A phenylalanine projecting from a loop is the landmark of this site on an acyl-ACP thioesterase from Bacillota. Around it lie further loops, several basic side chains and a stretch of β-sheet, which together face a helical minibinder of 67 residues. All structures and binding outcomes reported here come from computation, not measurement.

Target sequence: MSAYCYRQRFPLRYTDFDFKDELSLSSLLAIIQESATGSADELGFGYEDLKPHNFGFLVVNTYGEIFRQPSFGETLTVETWPLPPRHVFFERDYRVLGGDGTPVAAAASRWCLVDLASFSLLTGEALGEADRNCPYNPEKSITVPNWKVPRMEQPAEVYRMTARQSLCDHYLHVNNTRYADLFLDCLPMQALEGRTLKTFHISYARQAKEGSELSLFAEDRGEKLLAEVRMGEETLTQAELTFAPKQV

Starting binder sequence: MTEEEAIKVGEKTYKNLKKFFKDDEEMKEAIKKVKIKIEEYEENPEKFKSPEELFFEIILIFFGLED

Computed backbone of the complex, before any changes:
Amino acid sequence: MSAYCYRQRFPLRYTDFDFKDELSLSSLLAIIQESATGSADELGFGYEDLKPHNFGFLVVNTYGEIFRQPSFGETLTVETWPLPPRHVFFERDYRVLGGDGTPVAAAASRWCLVDLASFSLLTGEALGEADRNCPYNPEKSITVPNWKVPRMEQPAEVYRMTARQSLCDHYLHVNNTRYADLFLDCLPMQALEGRTLKTFHISYARQAKEGSELSLFAEDRGEKLLAEVRMGEETLTQAELTFAPKQV
Amino acid sequence: MTEEEAIKVGEKTYKNLKKFFKDDEEMKEAIKKVKIKIEEYEENPEKFKSPEELFFEIILIFFGLED
């Protein structure tokens, strides 16, 4: 296909891997986010393009599947493209390829474009020439079975924390890729060492600022972890993580 | 933003969504919930943390992420 596809290489570092010698979910999400940023910059609707208009893209969902774990030192190639918007829905799909070109992961994310001054949801028309000239690509890298993260039936509070400045990015809120570590910290090493992550499904309802008091609730079902970050009774982010057995 | 501004923005969003998604059965349910949420805000704005909260609730409903 000659359809638009942004491509970026990511040499993996030792610190991208977790205690199981697997690519950490937060690292995978970070390279996905970096590729989305690079693509948006190339297409004329990146952060610096939107800032003068007080516009911003807010991620609402991310869903993905991990087909295999990469090896230490492997260079991943992330391919990504924006799909044609459906009114206020902006979708982006991702393919993650290993050093040998084989699939490592696929993902999709949904976004909304917001006028941050008026709190208005915007369509692609707000992007002007960038939208009209955008080589949107309708191909899906992955079928998302359900964009809604399932609700916990038996939530248990696992731990609390105060959001520290090192978690925040230039939007002055906890960076969305960092919640992955918070979710997985609901399980001890002993529970995780027998599992390998297969899918991740995250929704982002609200943002946390530095100083926010966060509570981590979880429901461990073995092959599935449901987790959410709350501030008081408000849910900020939710995740469904599924696992396959891993030989220890 | 003011309560009146939040309601006006919400109603405009509702009308645009209804028009664009008029033949989408899954979206019809969400759009109906958006209208109900706006009405809840109009009747009891004090039940919301701020006028901006209506906006975030509309996003949750429209993206199928609300309770």

In the starting model, binder helix 3 runs from the target's Phe119 loop to the strands bearing Val60 and Arg110, while helices 1 and 2 meet the target loop from Arg86 to Phe89. Each variant is built on the current lead, initially this design, and compared with it. All mutations are in the binder.

The first variant, p.Asp24Tyr, replaces a loop aspartate that forms a salt bridge with target Arg86. Predicted binding falls sharply. The variant cannot be placed on the target with confidence, so its contacts are unknown. Loss of the charge pair is a plausible cause, as is a bulky ring disturbing the short loop.

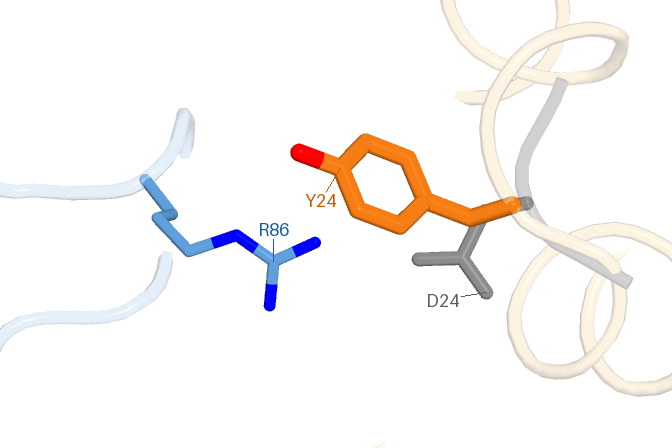
Mutation p.Asp24Tyr, overlaid on the earlier design's pose near Arg86, with the old side chain gray, the new one orange and target residues blue. Here and below, any dashes link polar atoms that lie close in one sampled model; the text follows the consensus of the predictions, so the two can differ.

The next variant combines p.Asp24Leu, p.Glu53Thr and p.Phe55Leu. Asp24 pairs with target Arg86. In helix 3, Glu53 pairs with target Arg206 near the like-charged Glu234, and Phe55 rests on target Val114, Phe119, Ser120 and Leu121. The predicted outcome is a large loss of affinity. Leu24 and Thr53 make no lasting contact, although binder Asp23 takes over Arg86, and Leu55 keeps all its partners except Ser120. No mutation can be blamed individually, but both substitutions of Asp24 fare poorly.

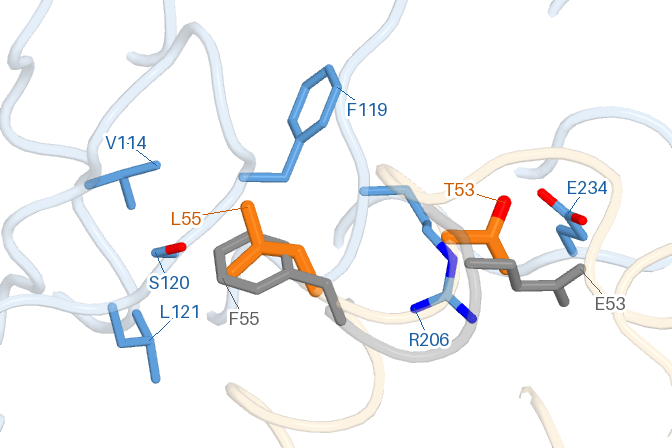
Mutations p.Phe55Leu and p.Glu53Thr with target Val114, Phe119, Ser120, Leu121, Arg206 and Glu234.

Mutation p.Phe21Gln removes a helix 1 ring that lies against target Arg86, His87 and Phe89. Its computed effect, judged against the current lead, is a reduction in binding. Gln21 does not hold onto the target, and binder Met27 loses Phe89 as well. A flexible amide is probably a poor substitute for a flat, nonpolar face on this aromatic loop.

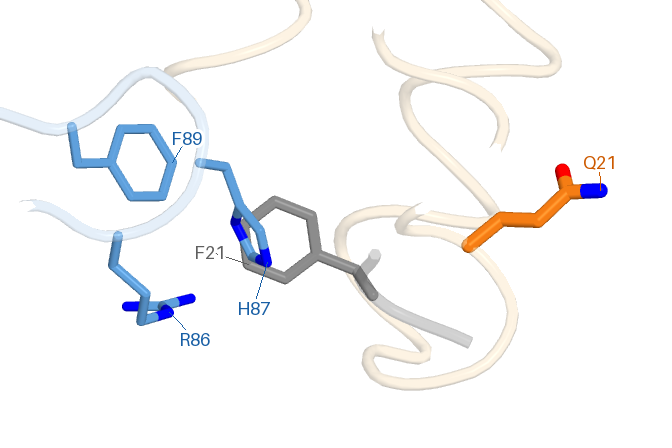
Mutation p.Phe21Gln with target Arg86, His87 and Phe89.

Three mutations in helix 3 follow together: p.Phe56Tyr, p.Glu57Gln and p.Phe62Tyr. Phe56 touches target Phe119 and Arg206, Glu57 pairs with Arg206, and Phe62 sits on Val88 and Phe89. Carrying these, the binder forms a modelled interaction far weaker than that of the current lead. Tyr56 loses Phe119 and Gln57 only grazes Arg206, while Tyr62 keeps its packing and adds a hydrogen bond to target His87. That bond apparently cannot offset the lost packing and charge pair, though the contributions are not separable.

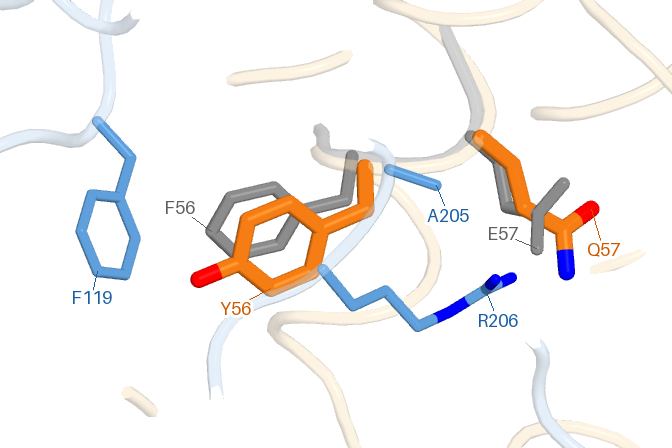
Mutations p.Phe56Tyr and p.Glu57Gln with target Phe119, Ala205 and Arg206.

With p.Lys49Arg, at a loop position that just reaches target Met231 and Glu234, predicted binding stays about the same. Arg49 packs against Glu234 and forms a salt bridge with it. Such a peripheral pair may gain little over the solvation it gives up, and the mutation is not kept.

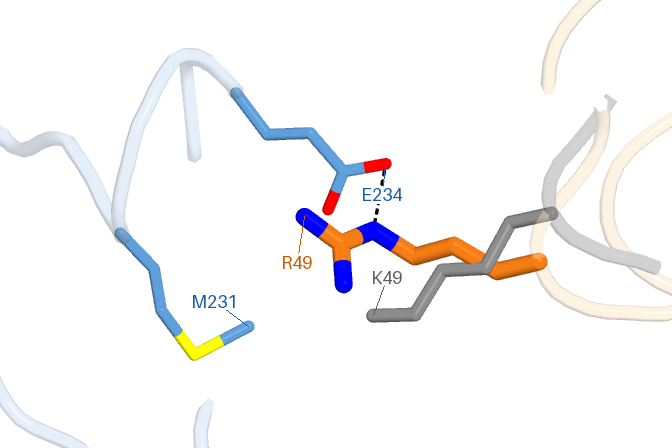
Mutation p.Lys49Arg with target Met231 and Glu234.

Mutation p.Phe20Trp enlarges a helix 1 ring that contacts target Arg86 and His87. The predicted outcome is a gain of affinity. Trp20 gives up Arg86 but covers His87, Val88 and Thr123, with a backbone hydrogen bond to His87. The broader indole likely fills surface that phenylalanine cannot reach. In the binder's tail, Leu65 gains target Ala205, Asp67 pairs with Lys148, and Glu66 replaces Glu53 on Arg206. This variant becomes the current lead.

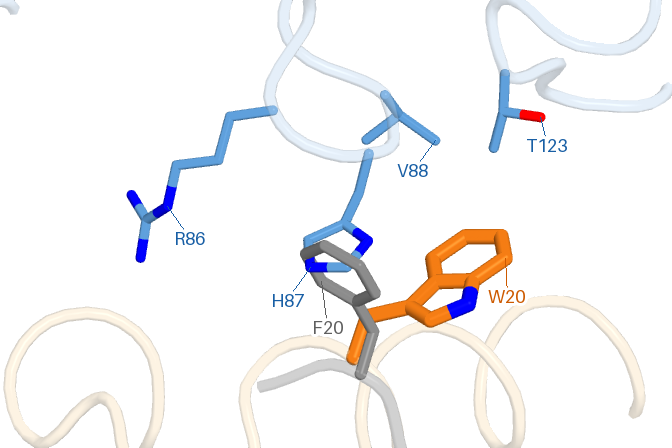
Mutation p.Phe20Trp with target Arg86, His87, Val88 and Thr123.

Mutation p.Thr13Asp alters a helix 1 residue with no persistent target contact. Relative to the current lead, the computed effect is reduced binding. Asp13 brushes target Phe119, Ser120 and Leu121, and the tail's new contacts disappear. A carboxylate beside this largely nonpolar loop may pay for desolvation without finding a positive partner.

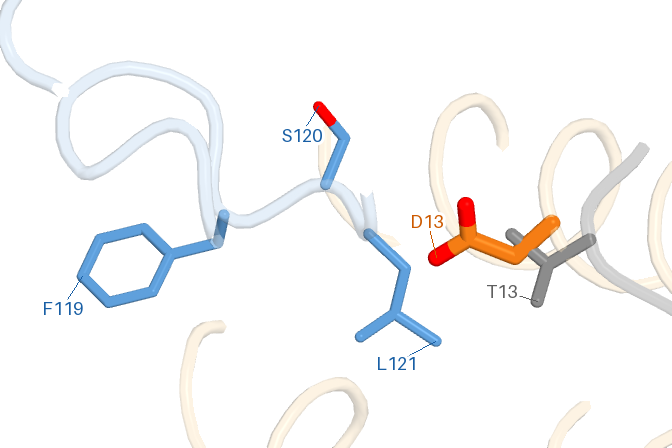
Mutation p.Thr13Asp with target Phe119, Ser120 and Leu121.

The adjacent Tyr14 also lacks a regular partner on the target. Carrying p.Tyr14Glu, the binder is predicted to interact more weakly than the current lead. Glu14 makes no stable contact either, so its interface contacts do not explain the result. The tyrosine may support the binder's own fold.

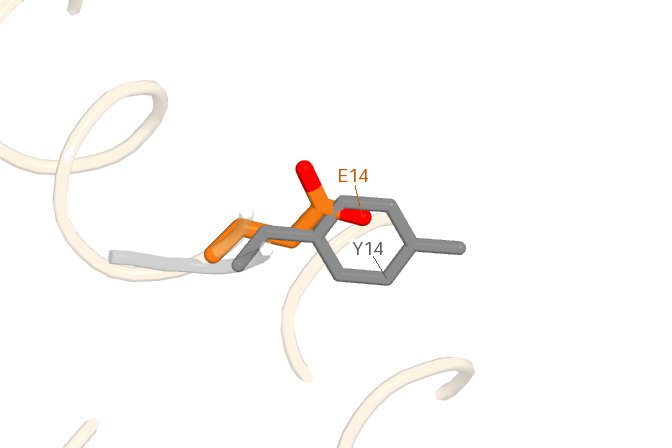
Mutation p.Tyr14Glu, with no target residue near enough to be drawn.

Mutation p.Leu17Val shortens a helix 1 side chain that only skims target Val88. Modelled binding drops steeply. Val17 no longer reaches the target, but so marginal a contact hardly accounts for the drop. A smaller, β-branched residue is less favorable in a helix and may loosen the packing behind binder Trp20 and Phe21.

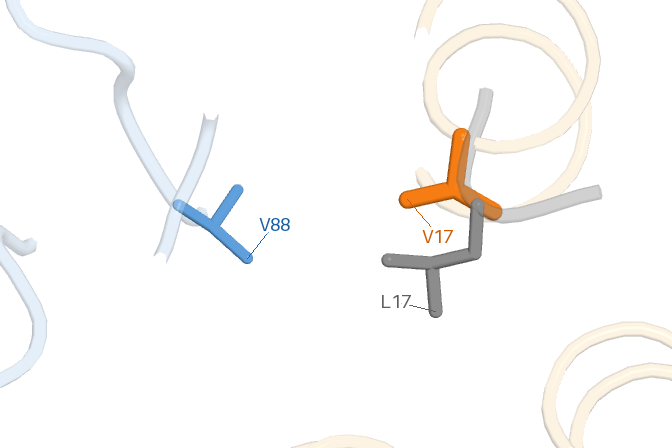
Mutation p.Leu17Val with target Val88.

Mutation p.Glu52Lys reverses the charge of a helix 3 residue lying against target Phe119. The prediction is a loss of affinity. Lys52 still lies against Phe119, while binder Leu65 loses Ala205 and Glu53 replaces Glu66 on Arg206. The local contacts offer no clear explanation.

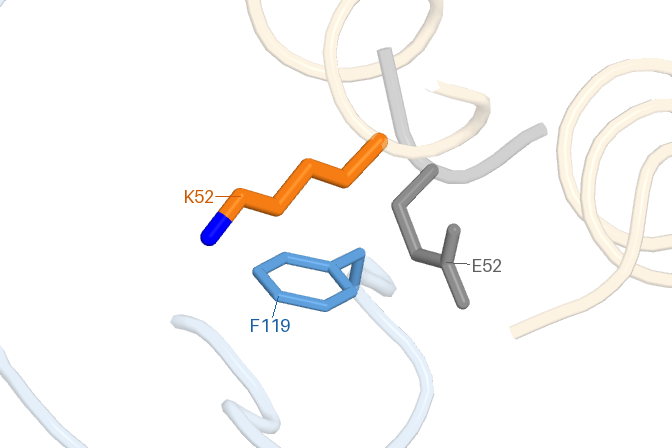
Mutation p.Glu52Lys with target Phe119.

Another variant joins p.Glu52Asp, p.Leu60Phe and p.Phe63Gln in helix 3. Glu52 touches target Phe119 and Leu60 touches Ala205. Phe63 nestles among target Val60, Phe89, Arg110 and Cys112, with a backbone hydrogen bond to Arg110. Their computed effect is a large reduction in binding. The binder shifts, and Trp20 leaves His87 and Val88. Asp52 pairs with target Arg206, Phe60 scarcely reaches Ser203, and Gln63 retains only Phe89 while hydrogen bonding to Asn61. Removing the ring from its largely nonpolar seat is a likely cause, although it is not tested alone.

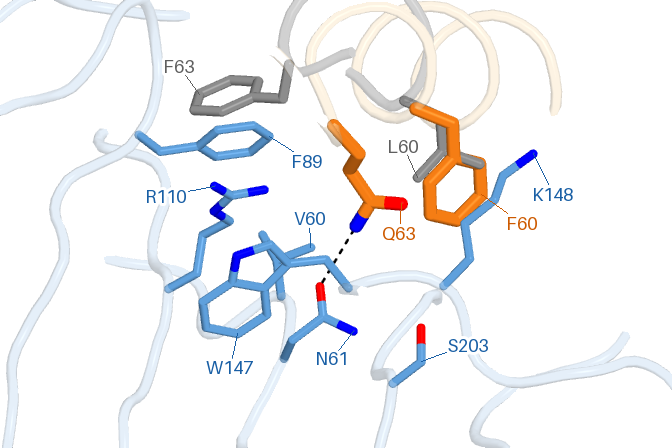
Mutations p.Phe63Gln and p.Leu60Phe, with the old binder overlaid on the new pose, beside target Val60, Asn61, Phe89, Arg110, Trp147, Lys148 and Ser203.

Mutations p.Leu17Phe, p.Phe21Arg and p.Phe63Lys are then made together. Leu17 lies at the edge of target Val88, Phe21 covers Arg86, His87 and Phe89, and Phe63 occupies the seat beside Arg110. The predicted interaction is far weaker than that of the current lead, and no reliable binding arrangement emerges. Two rings give way to positive charges near target arginines, so lost packing and repulsion may both contribute. The part played by Phe17 is unknown.

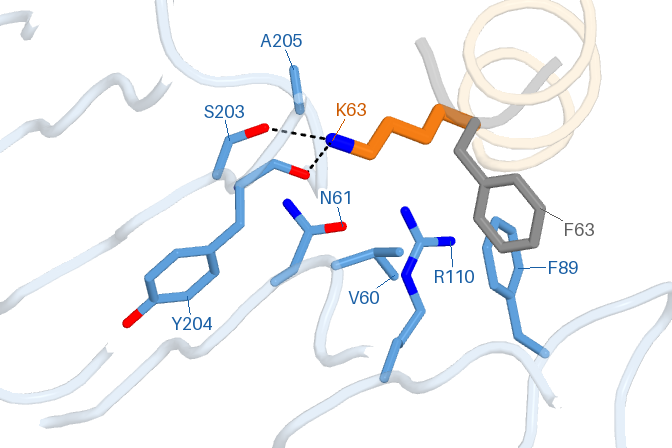
Mutation p.Phe63Lys with target Val60, Asn61, Phe89, Arg110, Ser203, Tyr204 and Ala205.

Mutation p.Phe55Gln replaces the ring that spans target Val114, Phe119, Ser120 and Leu121. Predicted binding holds roughly level. Gln55 lies along Ser118 and Phe119, and binder Met1 and Glu52 move from Phe119 to Ser118. Despite its broad contact, the ring seems dispensable, perhaps because a long, flexible side chain can follow the loop instead. The current lead is retained.

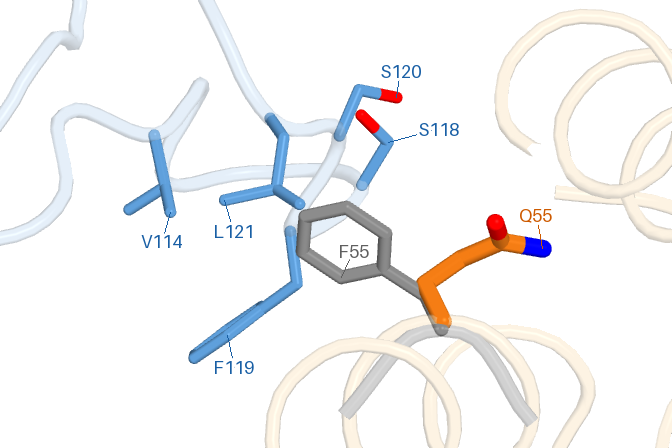
Mutation p.Phe55Gln with target Val114, Ser118, Phe119, Ser120 and Leu121.

In the binder's tail, p.Leu65Phe enlarges a residue resting on target Val60 and Ala205. The computed outcome is a loss of affinity. Phe65 keeps both partners and adds Ser203 and Tyr204, while Glu66 again yields Arg206 to Glu53. Wider contact does not help here, possibly because a rigid ring fits the sheet less comfortably than leucine.

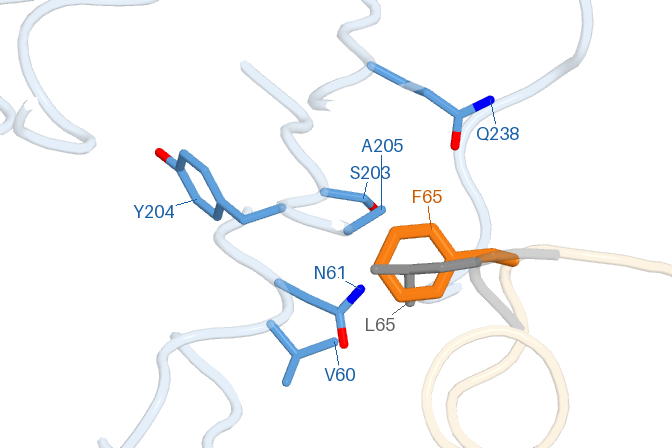
Mutation p.Leu65Phe with target Val60, Asn61, Ser203, Tyr204, Ala205 and Gln238.

A further variant combines p.Met27Leu, p.Glu52Lys and p.Phe55Met. Met27 in helix 2 touches target Phe89, while Glu52 and Phe55 both meet the Phe119 loop. Judged against the current lead, the predicted effect is improved binding. Leu27 keeps Phe89, Lys52 contacts Ala117 and Phe119, and Met55 lies along Ser118 and Phe119. Binder Val9 gains target Ser120, while the Trp20 hydrogen bond and the Glu66 salt bridge are lost. Because p.Glu52Lys is unfavorable alone, either its companions outweigh it or it fits better beside Met55. No single mutation can be credited, and all three enter the current lead.

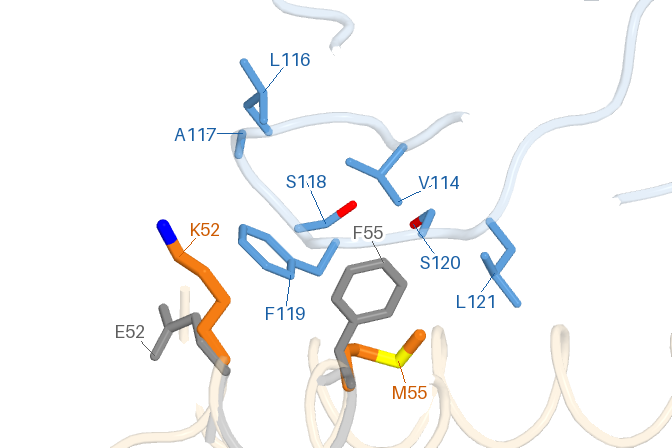
Mutations p.Phe55Met and p.Glu52Lys with target Val114, Leu116, Ala117, Ser118, Phe119, Ser120 and Leu121.

Mutations p.Thr13Asp, p.Tyr14Glu and p.Glu42Lys are applied to this design. Thr13 now lightly touches target Leu121, whereas Tyr14 and the helix 2 residue Glu42 have no consistent target partner. The modelled interaction is far weaker than that of the current lead. The binder changes position, Trp20 loses His87 and Val9 loses Ser120. Asp13 grazes target Ser120, and Glu14 and Lys42 remain unengaged. The result agrees with the earlier losses from each acidic mutation and leaves the role of Lys42 unresolved.

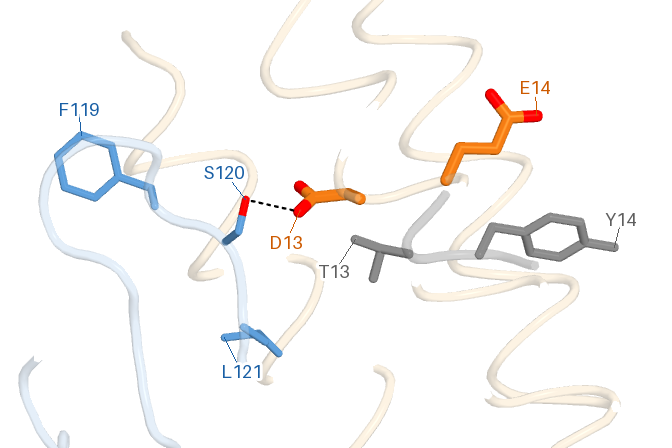
Mutations p.Thr13Asp and p.Tyr14Glu with target Phe119, Ser120 and Leu121.

The best design overall carries p.Phe20Trp, p.Met27Leu, p.Glu52Lys and p.Phe55Met. It is predicted to bind far better than the starting design, and its interface is modelled with confidence.

Final binder sequence: MTEEEAIKVGEKTYKNLKKWFKDDEELKEAIKKVKIKIEEYEENPEKFKSPKELMFEIILIFFGLED

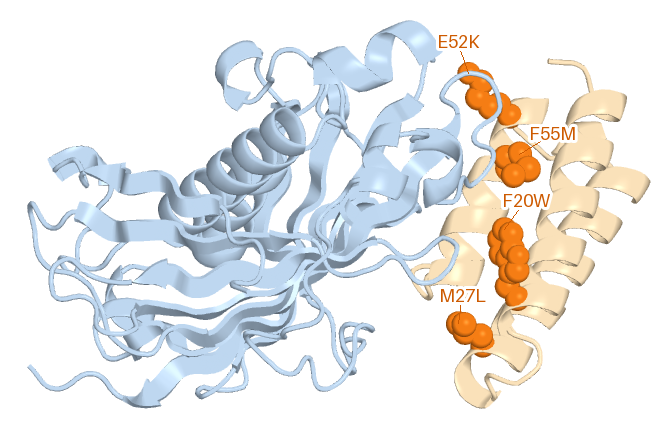
The final complex, with the target pale blue, the binder pale orange and side chains that differ from the start as orange spheres.

For this target, the predictions favor aromatic packing bordered by acidic residues. The target's His87 to Phe89 loop suits tryptophan at binder position 20 and phenylalanine at 21, flanked by Leu27 and Phe62. Binder Phe63 fills the seat formed by target Val60, Phe89, Arg110 and Cys112, although the evidence against replacing it comes only from combined mutations. Along the target's Phe119 loop, the favored arrangement keeps binder Phe56 and Ile59 and adds the flexible Met55 and Lys52, a pair supported only together with Leu27. At the rim, binder Asp24 meets target Arg86, Glu53 and Glu57 meet Arg206, and Asp67 meets Lys148 and Arg151.

The predictions disfavor polar or positive replacements for the rings at binder positions 21 and 63, removal of the acid at 24, new acids at 13 and 14, valine at 17 and phenylalanine at 65. Additional contacts do not in themselves raise predicted affinity, and helix 1 residues that hardly meet the target can still be costly to change.